The target is a bacterial AraC effector-binding domain-containing protein, or possibly one domain of it: MEIREVKEQRTLAMRFTTPVSKLSAIMGQHYGEIAAFMQQKGIPFAGAPFALYHNMDMEALDVEIGFPVQKAVEGDDRIQAGTLPGGRVLYTLYTGPYSEIEKPYGELMDYIQKHKLKTASVSYEYYLNDPATTPEKELRTEIYFPLED

The starting design is a 73-residue minibinder: RDRFLDGLPPEVRELVLEVYELVEGGEDPAEVFEILRDKVEEIRRETNDFDNPDDAFVVKFLYRFLGLALRRE

In silico complex, binder last:
């Protein structure tokens, strides 16, 4: 667990509102649509799929999901160009099942309190390997909390 | 909506309600975080309520909610 300086990252993404109970299903469907769009347009993937959380309202999560891209690209009315924030972030790599994802979040909270950090209102995750072909104990998730200094 | 809460295991639903009530009641978010952490550990020891990843996501968003409440202090 560490503080890093990261560059702003260009993306292609969909942004939607959902209760948390539907999040997994909607993400699975939308990542497929975005990947198909990028392949059809010949747009290279610059990294793993991400989720950017704009709020914490579990009844109406404001979520942006997609893929990083290297160059400015045009999307469409649903799949739009965007960015992941640059600057200082609190970072951790979690290895394990998605059903235990709250554990690294508790550790991040301990770190935030101990070091008196101020986090931005957004946060994001990268999902580094495919749950369809990876044992759940080996799933790797990067977690980023942008910092306000 | 109430349908979101109705779909949760009973202990997870009560956890969400308790955290929101404590914060709305003016409790220190740092103290609420400790309560949340202790209760999550208890739920995991005594039940299988987190077998569904969506239930773990509930707790991660509760931690994020508290983290945002802390930064206003």
């Amino acid at each position: 667990m560490e503080i890093r300086e990261v560059k702003e990252q260009r993306t292609l993404a969909m942004r939607f509102t959902t209760p948390v109970s539907k999040l997994s299903a909607i993400m699975g469907q939308h990542y497929g649509e975005i990947a198909a769009f990028m392949q059809q347009k010949g747009i290279p993937f610059a990294g793993a799929p991400f989720a950017l959380y704009h709020n914490m309202d579990m009844e109406a999560l404001d979520v942006e999901i997609g893929f990083p891209v290297q160059k400015a690209v045009e999307g469409d009315d649903r799949i739009q160009a965007g960015t992941l924030p640059g600057g200082r972030v609190l970072y951790t790599l979690y290895t394990g099942p998605y059903s235990e994802i709250e554990k690294p979040y508790g550790e991040l909270m301990d770190y935030i309190q101990k070091h008196k950090l101020k986090t931005a209102s957004v946060s994001y995750e990268y999902y580094l390997n495919d749950p369809a072909t990876t044992p759940e104990k080996e799933l790797r998730t990067e977690i980023y909390f942008p910092l306000e200094d | 909506r109430d349908r979101f809460l109705d779909g949760l295991p009973p202990e997870v639903r009560e956890l969400v309600l308790e955290v929101y009530e404590l914060v709305e009641g003016g409790e220190d978010p740092a103290e609420v975080f400790e309560i949340l952490r202790d209760k999550v550990e208890e739920i995991r020891r005594e039940t299988n309520d987190f077998d569904n990843p969506d239930d773990a996501f509930v707790v991660k968003f509760l931690y994020r909610f508290l983290g945002l409440a802390l930064r206003r202090e």

The site includes a hydrophobic patch around target Val20, Met56 and Met58, strand residues Tyr53 and Glu125, and a helical face from Ile101 to Gln113. The binder meets it mainly with helices 2 and 3 and its N-terminal loop. All structures and outcomes here are computed predictions, untested by experiment. Each step makes several swaps in the current lead, the best binder so far, and they carry forward only if it improves.

Problem: How does the starting design respond to p.Arg37Glu + p.Asp51Ser + p.Pro53Leu?

Solution: Predicted affinity falls sharply. Binder Arg37 in helix 2 loses its salt bridge to target Asp110, which glutamate would tend to repel. This is the likeliest cause, since binder Leu53 keeps proline's contacts with target Tyr98 and Ser99, and loop position 51 has little contact to lose.

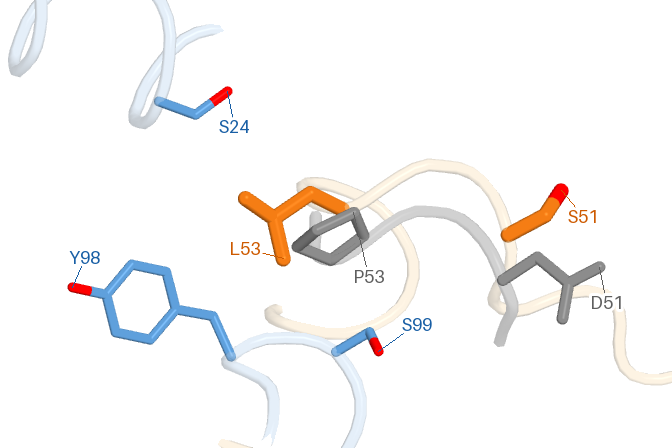
Swaps p.Pro53Leu + p.Asp51Ser, old side chains gray and new ones orange, with target Ser24, Tyr98 and Ser99 in blue. These views use one predicted model apiece and draw its polar contacts as dashes; a bond that most other predictions lack is treated as absent in the text.

Problem: What follows from p.Arg37His + p.Val58Glu + p.Arg71Lys?

Solution: The variant is a poorer predicted binder. Its His37 makes no bridge to target Asp110, and its Lys71 loses arginine's bonds to target Glu148 and the Thr119 backbone. Binder Glu58 also brings charge against hydrophobic target Val20, so any of the three may contribute.

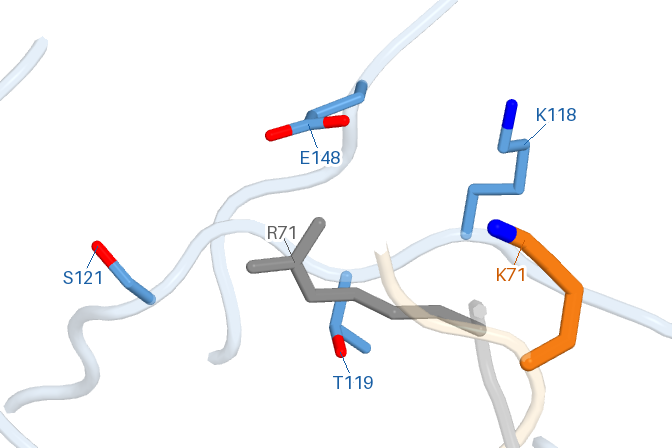
Swap p.Arg71Lys with target Lys118, Thr119 and Glu148.

Problem: What is the effect of p.Asn48Glu + p.Arg64Met + p.Phe65Tyr?

Solution: Predicted affinity rises, making this the current lead. In helix 3, binder Met64 gives up a hydrogen bond to target Ser123 but still lies against Met56, Tyr105 and Phe145. Those largely nonpolar neighbours plausibly prefer an uncharged side chain. Binder positions 48 and 65 make little or no contact.

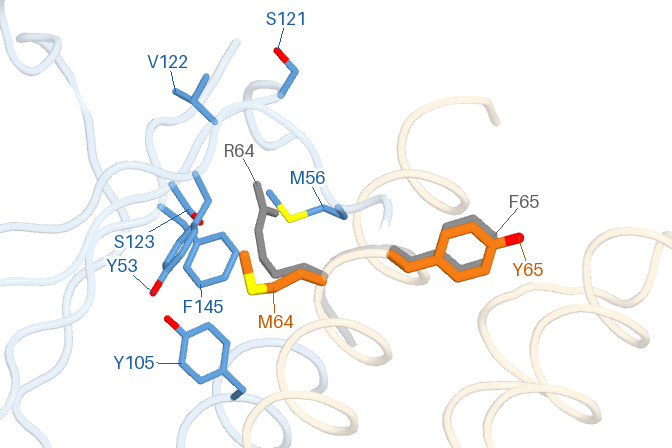
Swaps p.Arg64Met + p.Phe65Tyr with target Met56, Tyr105, Ser123 and Phe145.

Problem: How does p.Ala56Ser + p.Lys60Arg + p.Phe61Tyr fare?

Solution: It is predicted to be strongly deleterious, and the binder cannot be placed reliably. In the current lead's helix 3, Lys60 bonds to target Tyr53 and Glu125, while Phe61 nestles among target Val20, Leu23 and Leu61. A bulkier charged group or an added hydroxyl may not fit there.

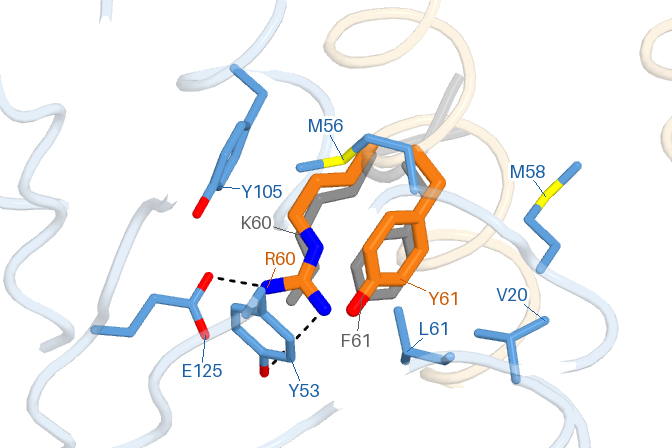
Swaps p.Phe61Tyr + p.Lys60Arg with target Val20, Tyr53, Leu61 and Glu125.

Problem: What happens with p.Phe4Tyr + p.Ala56Leu + p.Leu66Tyr?

Solution: Predicted affinity falls steeply. The swaps enlarge binder side chains beside target Val20 and Met58, Ser99, and Met109, respectively. Crowding is possible, but the modelled complex is too uncertain to show new contacts.

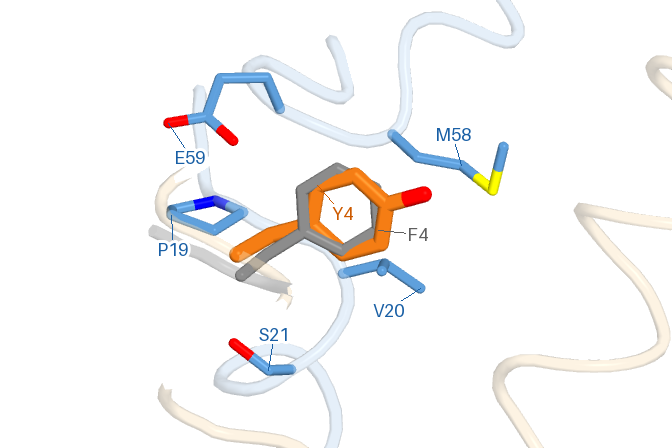
Swap p.Phe4Tyr with target Val20, Met58 and Glu59.

Problem: What does p.Ala56His + p.Leu68Tyr + p.Leu70His do?

Solution: It gives a much poorer predicted binder. Along helix 3, His56 gains hydrogen bonds to target Ser99 and Glu102, and His70 to target Gln113, while Tyr68 loses contact with target Ser121. The new bonds may not repay the cost of burying polar groups.

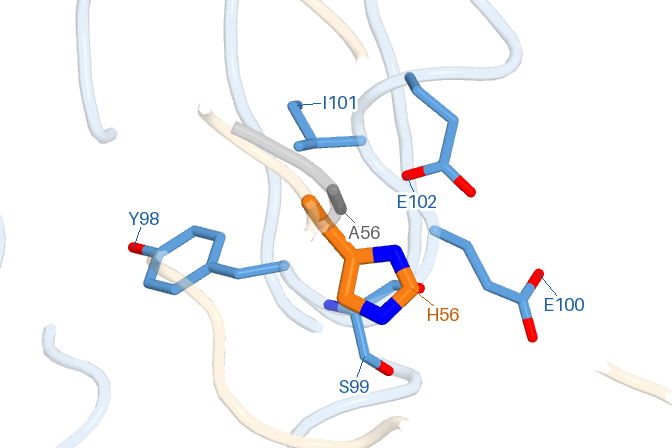
Swap p.Ala56His with target Ser99 and Glu102.

Problem: How does p.Asp54Glu + p.Phe57Leu + p.Leu70Ile compare with the current lead?

Solution: The step is predicted to be neutral and is not kept. Binder residue 57 trades target Ile101 for Val20, one hydrophobic partner for another. Binder Glu54 stays peripheral, and Ile70 settles against target Gln113.

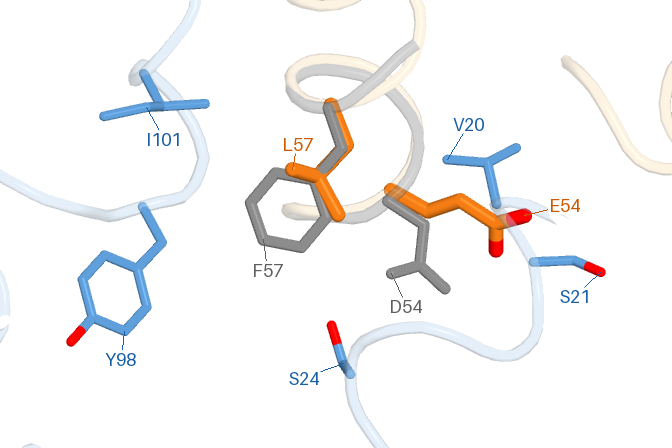
Swaps p.Phe57Leu + p.Asp54Glu with target Val20, Ser21 and Ile101.

Problem: What comes of p.Phe4Ile + p.Ala30Met + p.Tyr65Phe?

Solution: Predicted affinity falls. In the binder's loop, Ile4 keeps target Glu59 but no longer reaches Val20 or Met58, probably leaving hydrophobic surface uncovered. Binder Met30 adds contact with target Gln113, and position 65 still only grazes target Met56.

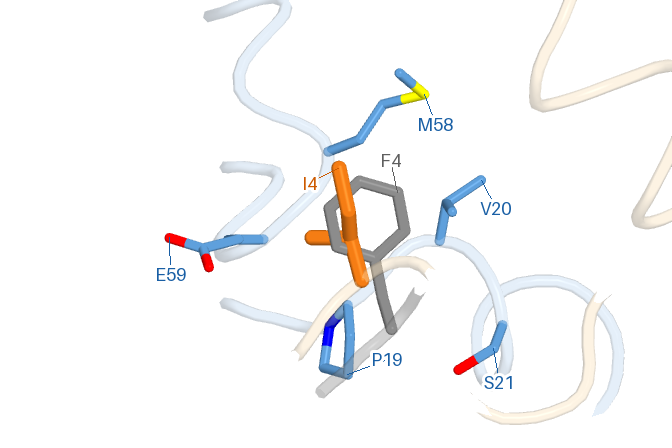
Swap p.Phe4Ile with target Val20, Met58 and Glu59.

Problem: What is predicted for p.Asp51Glu + p.Val58Ala + p.Tyr65Ile?

Solution: This is a poorer predicted binder. Shortening binder Val58 in helix 3 removes its contact with target Met58, which may outweigh the closer fit of binder Ile65 against target Met56. Binder position 51 remains marginal.

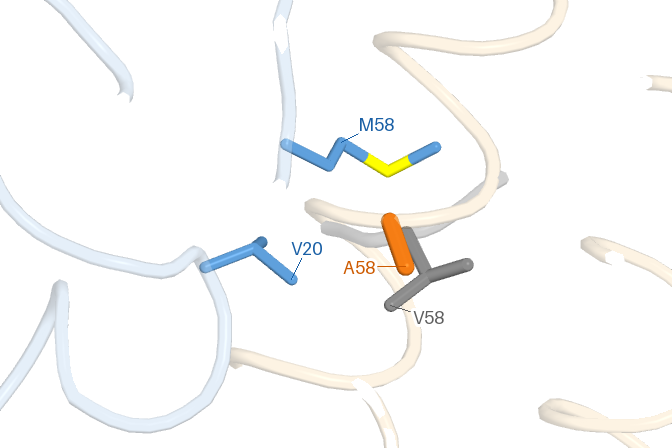
Swap p.Val58Ala with target Val20 and Met58.

Problem: How does the current lead respond to p.Pro53Ile + p.Phe57Leu + p.Gly67Ala?

Solution: The step is predicted to be beneficial, and all three swaps carry forward. Binder Ala67 rests on target Met109, Ile53 retains target Tyr98, and Leu57 only skims the hydrophobic patch. Replacing glycine with alanine may also steady helix 3, though no swap is tested alone.

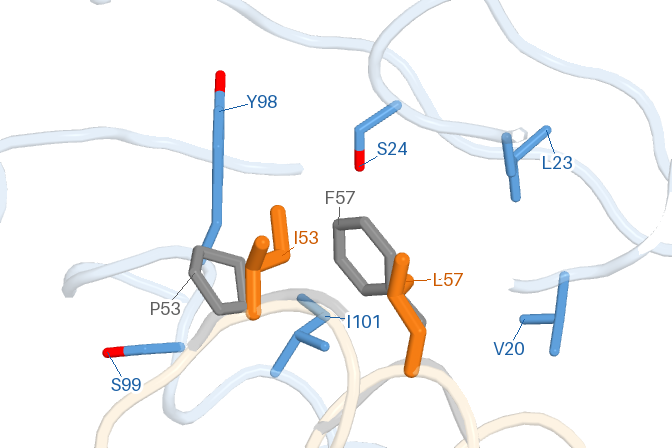
Swaps p.Phe57Leu + p.Pro53Ile with target Val20, Tyr98 and Ile101.

Problem: What follows from p.Phe33Tyr + p.Glu34Leu + p.Ala56Gly?

Solution: Predicted affinity falls. In helix 2, binder Tyr33 adds hydrogen bonds to target Gly106 and Asp110, but Leu34 loses one to target Gln113. Binder Gly56 has less contact with target Ser99 and may loosen helix 3.

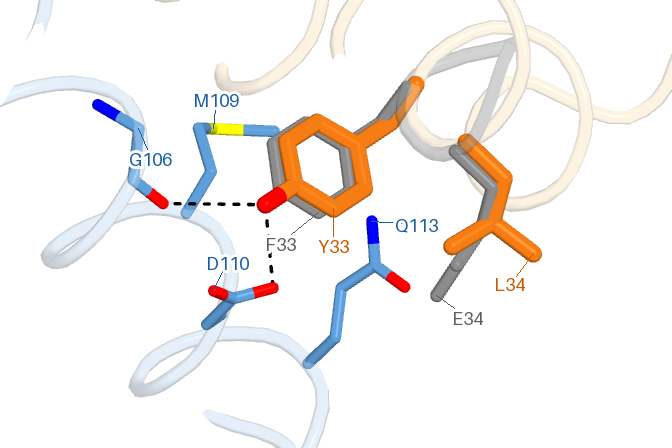
Swaps p.Phe33Tyr + p.Glu34Leu with target Gly106, Asp110 and Gln113.

Problem: What is the effect of p.Arg37Gln + p.Met64Arg + p.Leu66Met?

Solution: The result is a far poorer predicted binder. Its neutral Gln37 cannot form the salt bridge to target Asp110. Its Arg64 gains hydrogen bonds but returns charge beside target Met56 and Tyr105. Both may cost something, while binder Met66, like leucine, only brushes target Met109.

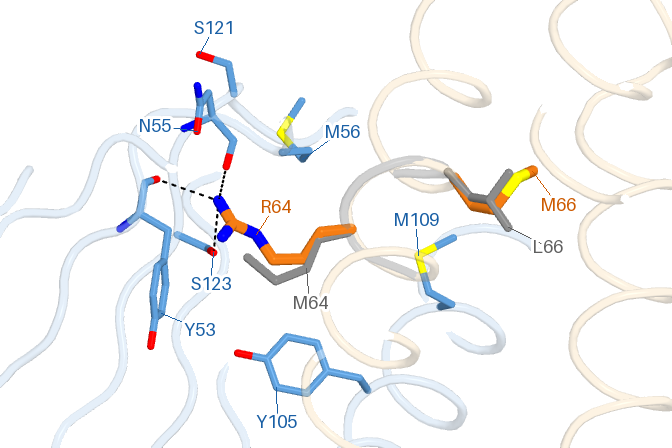
Swaps p.Met64Arg + p.Leu66Met with target Tyr53, Met56, Tyr105 and Met109.

Problem: How does p.Asp2Ser + p.Ala56Leu + p.Leu57Phe fare?

Solution: It is predicted to be deleterious. Binder Ser2 still bonds to target Glu59, Leu56 stays on target Ser99, and Phe57 regains target Ile101. Binder Lys60 loses some packing against target Tyr53, but the contacts offer no clear explanation.

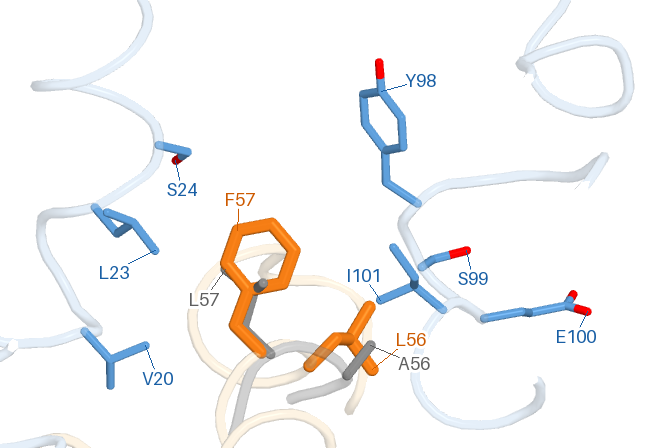
Swaps p.Leu57Phe + p.Ala56Leu with target Val20, Ser99 and Ile101.

Problem: What happens with p.Phe4Met + p.Val16Ser + p.Lys60Pro?

Solution: Predicted affinity falls sharply, and no dependable binding arrangement emerges. Proline cannot make binder Lys60's bonds to target Tyr53 and Glu125, and probably distorts helix 3. The other swaps replace loop and helix 1 residues that cover target Met58.

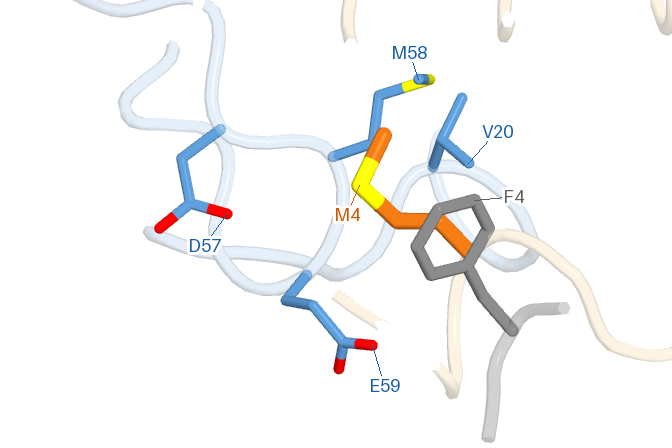
Swap p.Phe4Met, laid onto the earlier design's pose, with target Val20, Met58 and Glu59.

Problem: What does p.Leu8Phe + p.Pro29Val + p.Val59Ile do?

Solution: It yields a better predicted binder, which becomes the current lead. Where binder Leu8 has no lasting contact, Phe8 reaches from the loop to target Val20 and Ser21, plausibly extending the hydrophobic cover. Binder Val29 just grazes target Met109, and Ile59 stays against target Glu102.

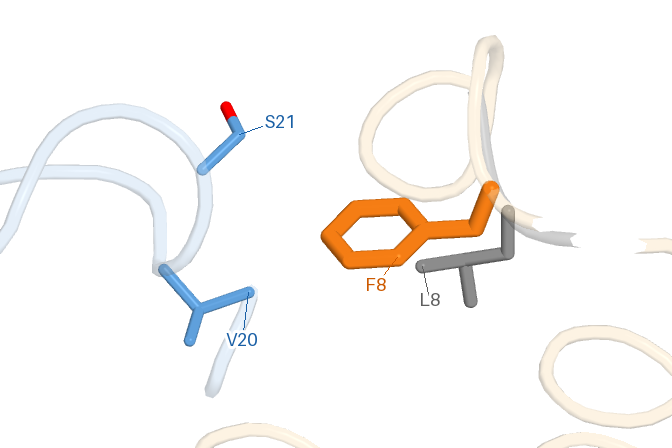
Swap p.Leu8Phe with target Val20 and Ser21.

Problem: What comes of p.Phe33Trp + p.Phe61Val + p.Leu62Ser?

Solution: The step is predicted to be highly deleterious. Binder Val61 cannot match phenylalanine's reach to target Val20, Leu23 and Tyr53, and binder Ser62 nearly lets go of target Met58. An underfilled patch is the likely cause, as binder Trp33 keeps the old ring's partners.

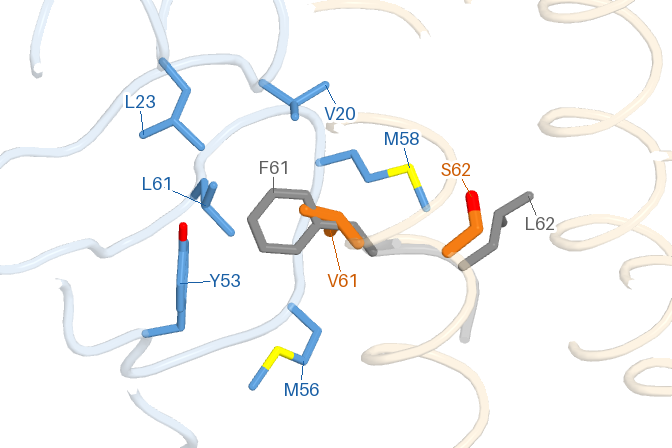
Swaps p.Phe61Val + p.Leu62Ser with target Val20, Leu23, Tyr53 and Met58.

Problem: What is predicted for p.Asp51Glu + p.Tyr65Arg + p.Leu70His?

Solution: Predicted affinity falls. Binder Arg65 and His70 gain hydrogen bonds to the backbones of target Met56 and Leu117, respectively, while binder Glu51 stays marginal. These gains do not explain the result, though histidine may suit target Met109 less well than leucine does.

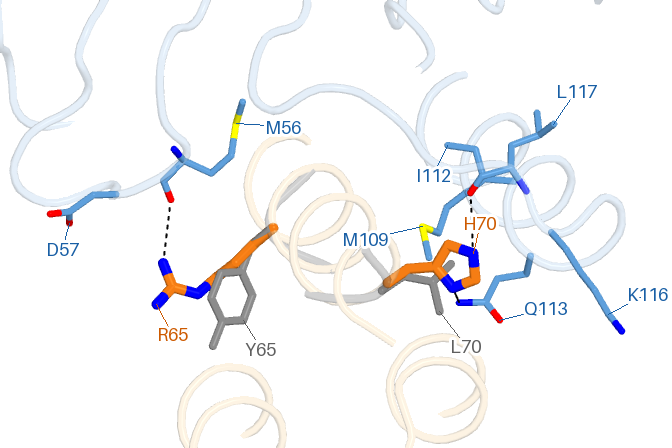
Swaps p.Leu70His + p.Tyr65Arg with target Met56, Met109 and Leu117.

Problem: How does p.Phe33His + p.Asp51Lys + p.Met64Lys compare with the current lead?

Solution: It is a poorer predicted binder. Its Lys64 keeps target Met56 but loses Tyr53 and Tyr105, and its His33 loses target Gly106. The lost packing seems to outweigh a new salt bridge from binder Lys51 to target Glu136.

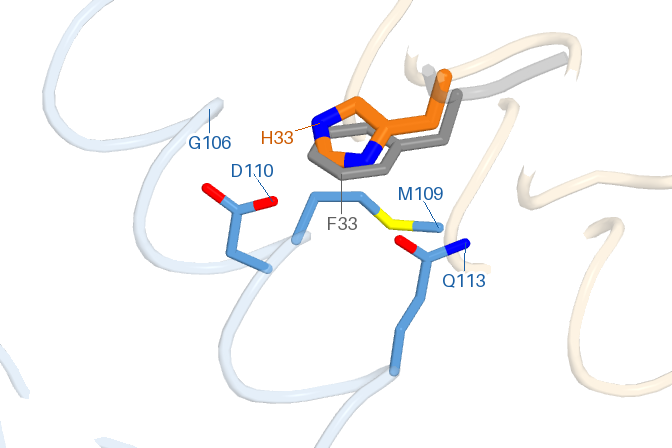
Swap p.Phe33His with target Gly106, Met109, Asp110 and Gln113.

The best design is a far better predicted binder than the start, and carries p.Leu8Phe + p.Pro29Val + p.Asn48Glu + p.Pro53Ile + p.Phe57Leu + p.Val59Ile + p.Arg64Met + p.Phe65Tyr + p.Gly67Ala.

Its sequence is: RDRFLDGFPPEVRELVLEVYELVEGGEDVAEVFEILRDKVEEIRRETEDFDNIDDALVIKFLYMYLALALRRE

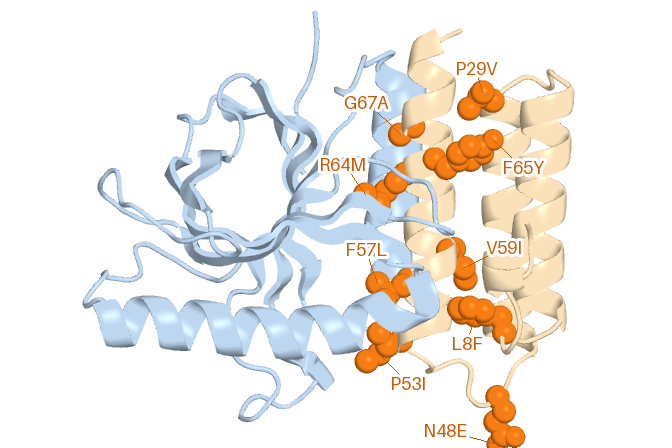
The final complex, target pale blue and binder pale orange, with side chains that differ from the start as orange spheres.

Because the swaps come in groups, preferences at single positions are inferences. The predictions favor generous hydrophobic cover around target Val20 and Met58, supplied by binder Phe4, Phe8, Val58, Phe61 and Leu62. They also favor uncharged binder Met64 against target Tyr53 and Tyr105, and nonpolar binder Phe33, Ala67 and Leu70 near target Met109. Among charged contacts, they favor keeping binder Arg37 with target Asp110, binder Lys60 with target Glu125 and, less certainly, binder Arg71 with target Glu148.

The predictions disfavor breaking those salt bridges, shrinking the binder's hydrophobic side chains, placing charge at its position 64, replacing its Ala56, or introducing proline or glycine into helix 3. Extra hydrogen bonds often appear in poorer predicted binders, so they are not a good reason to give up close nonpolar packing.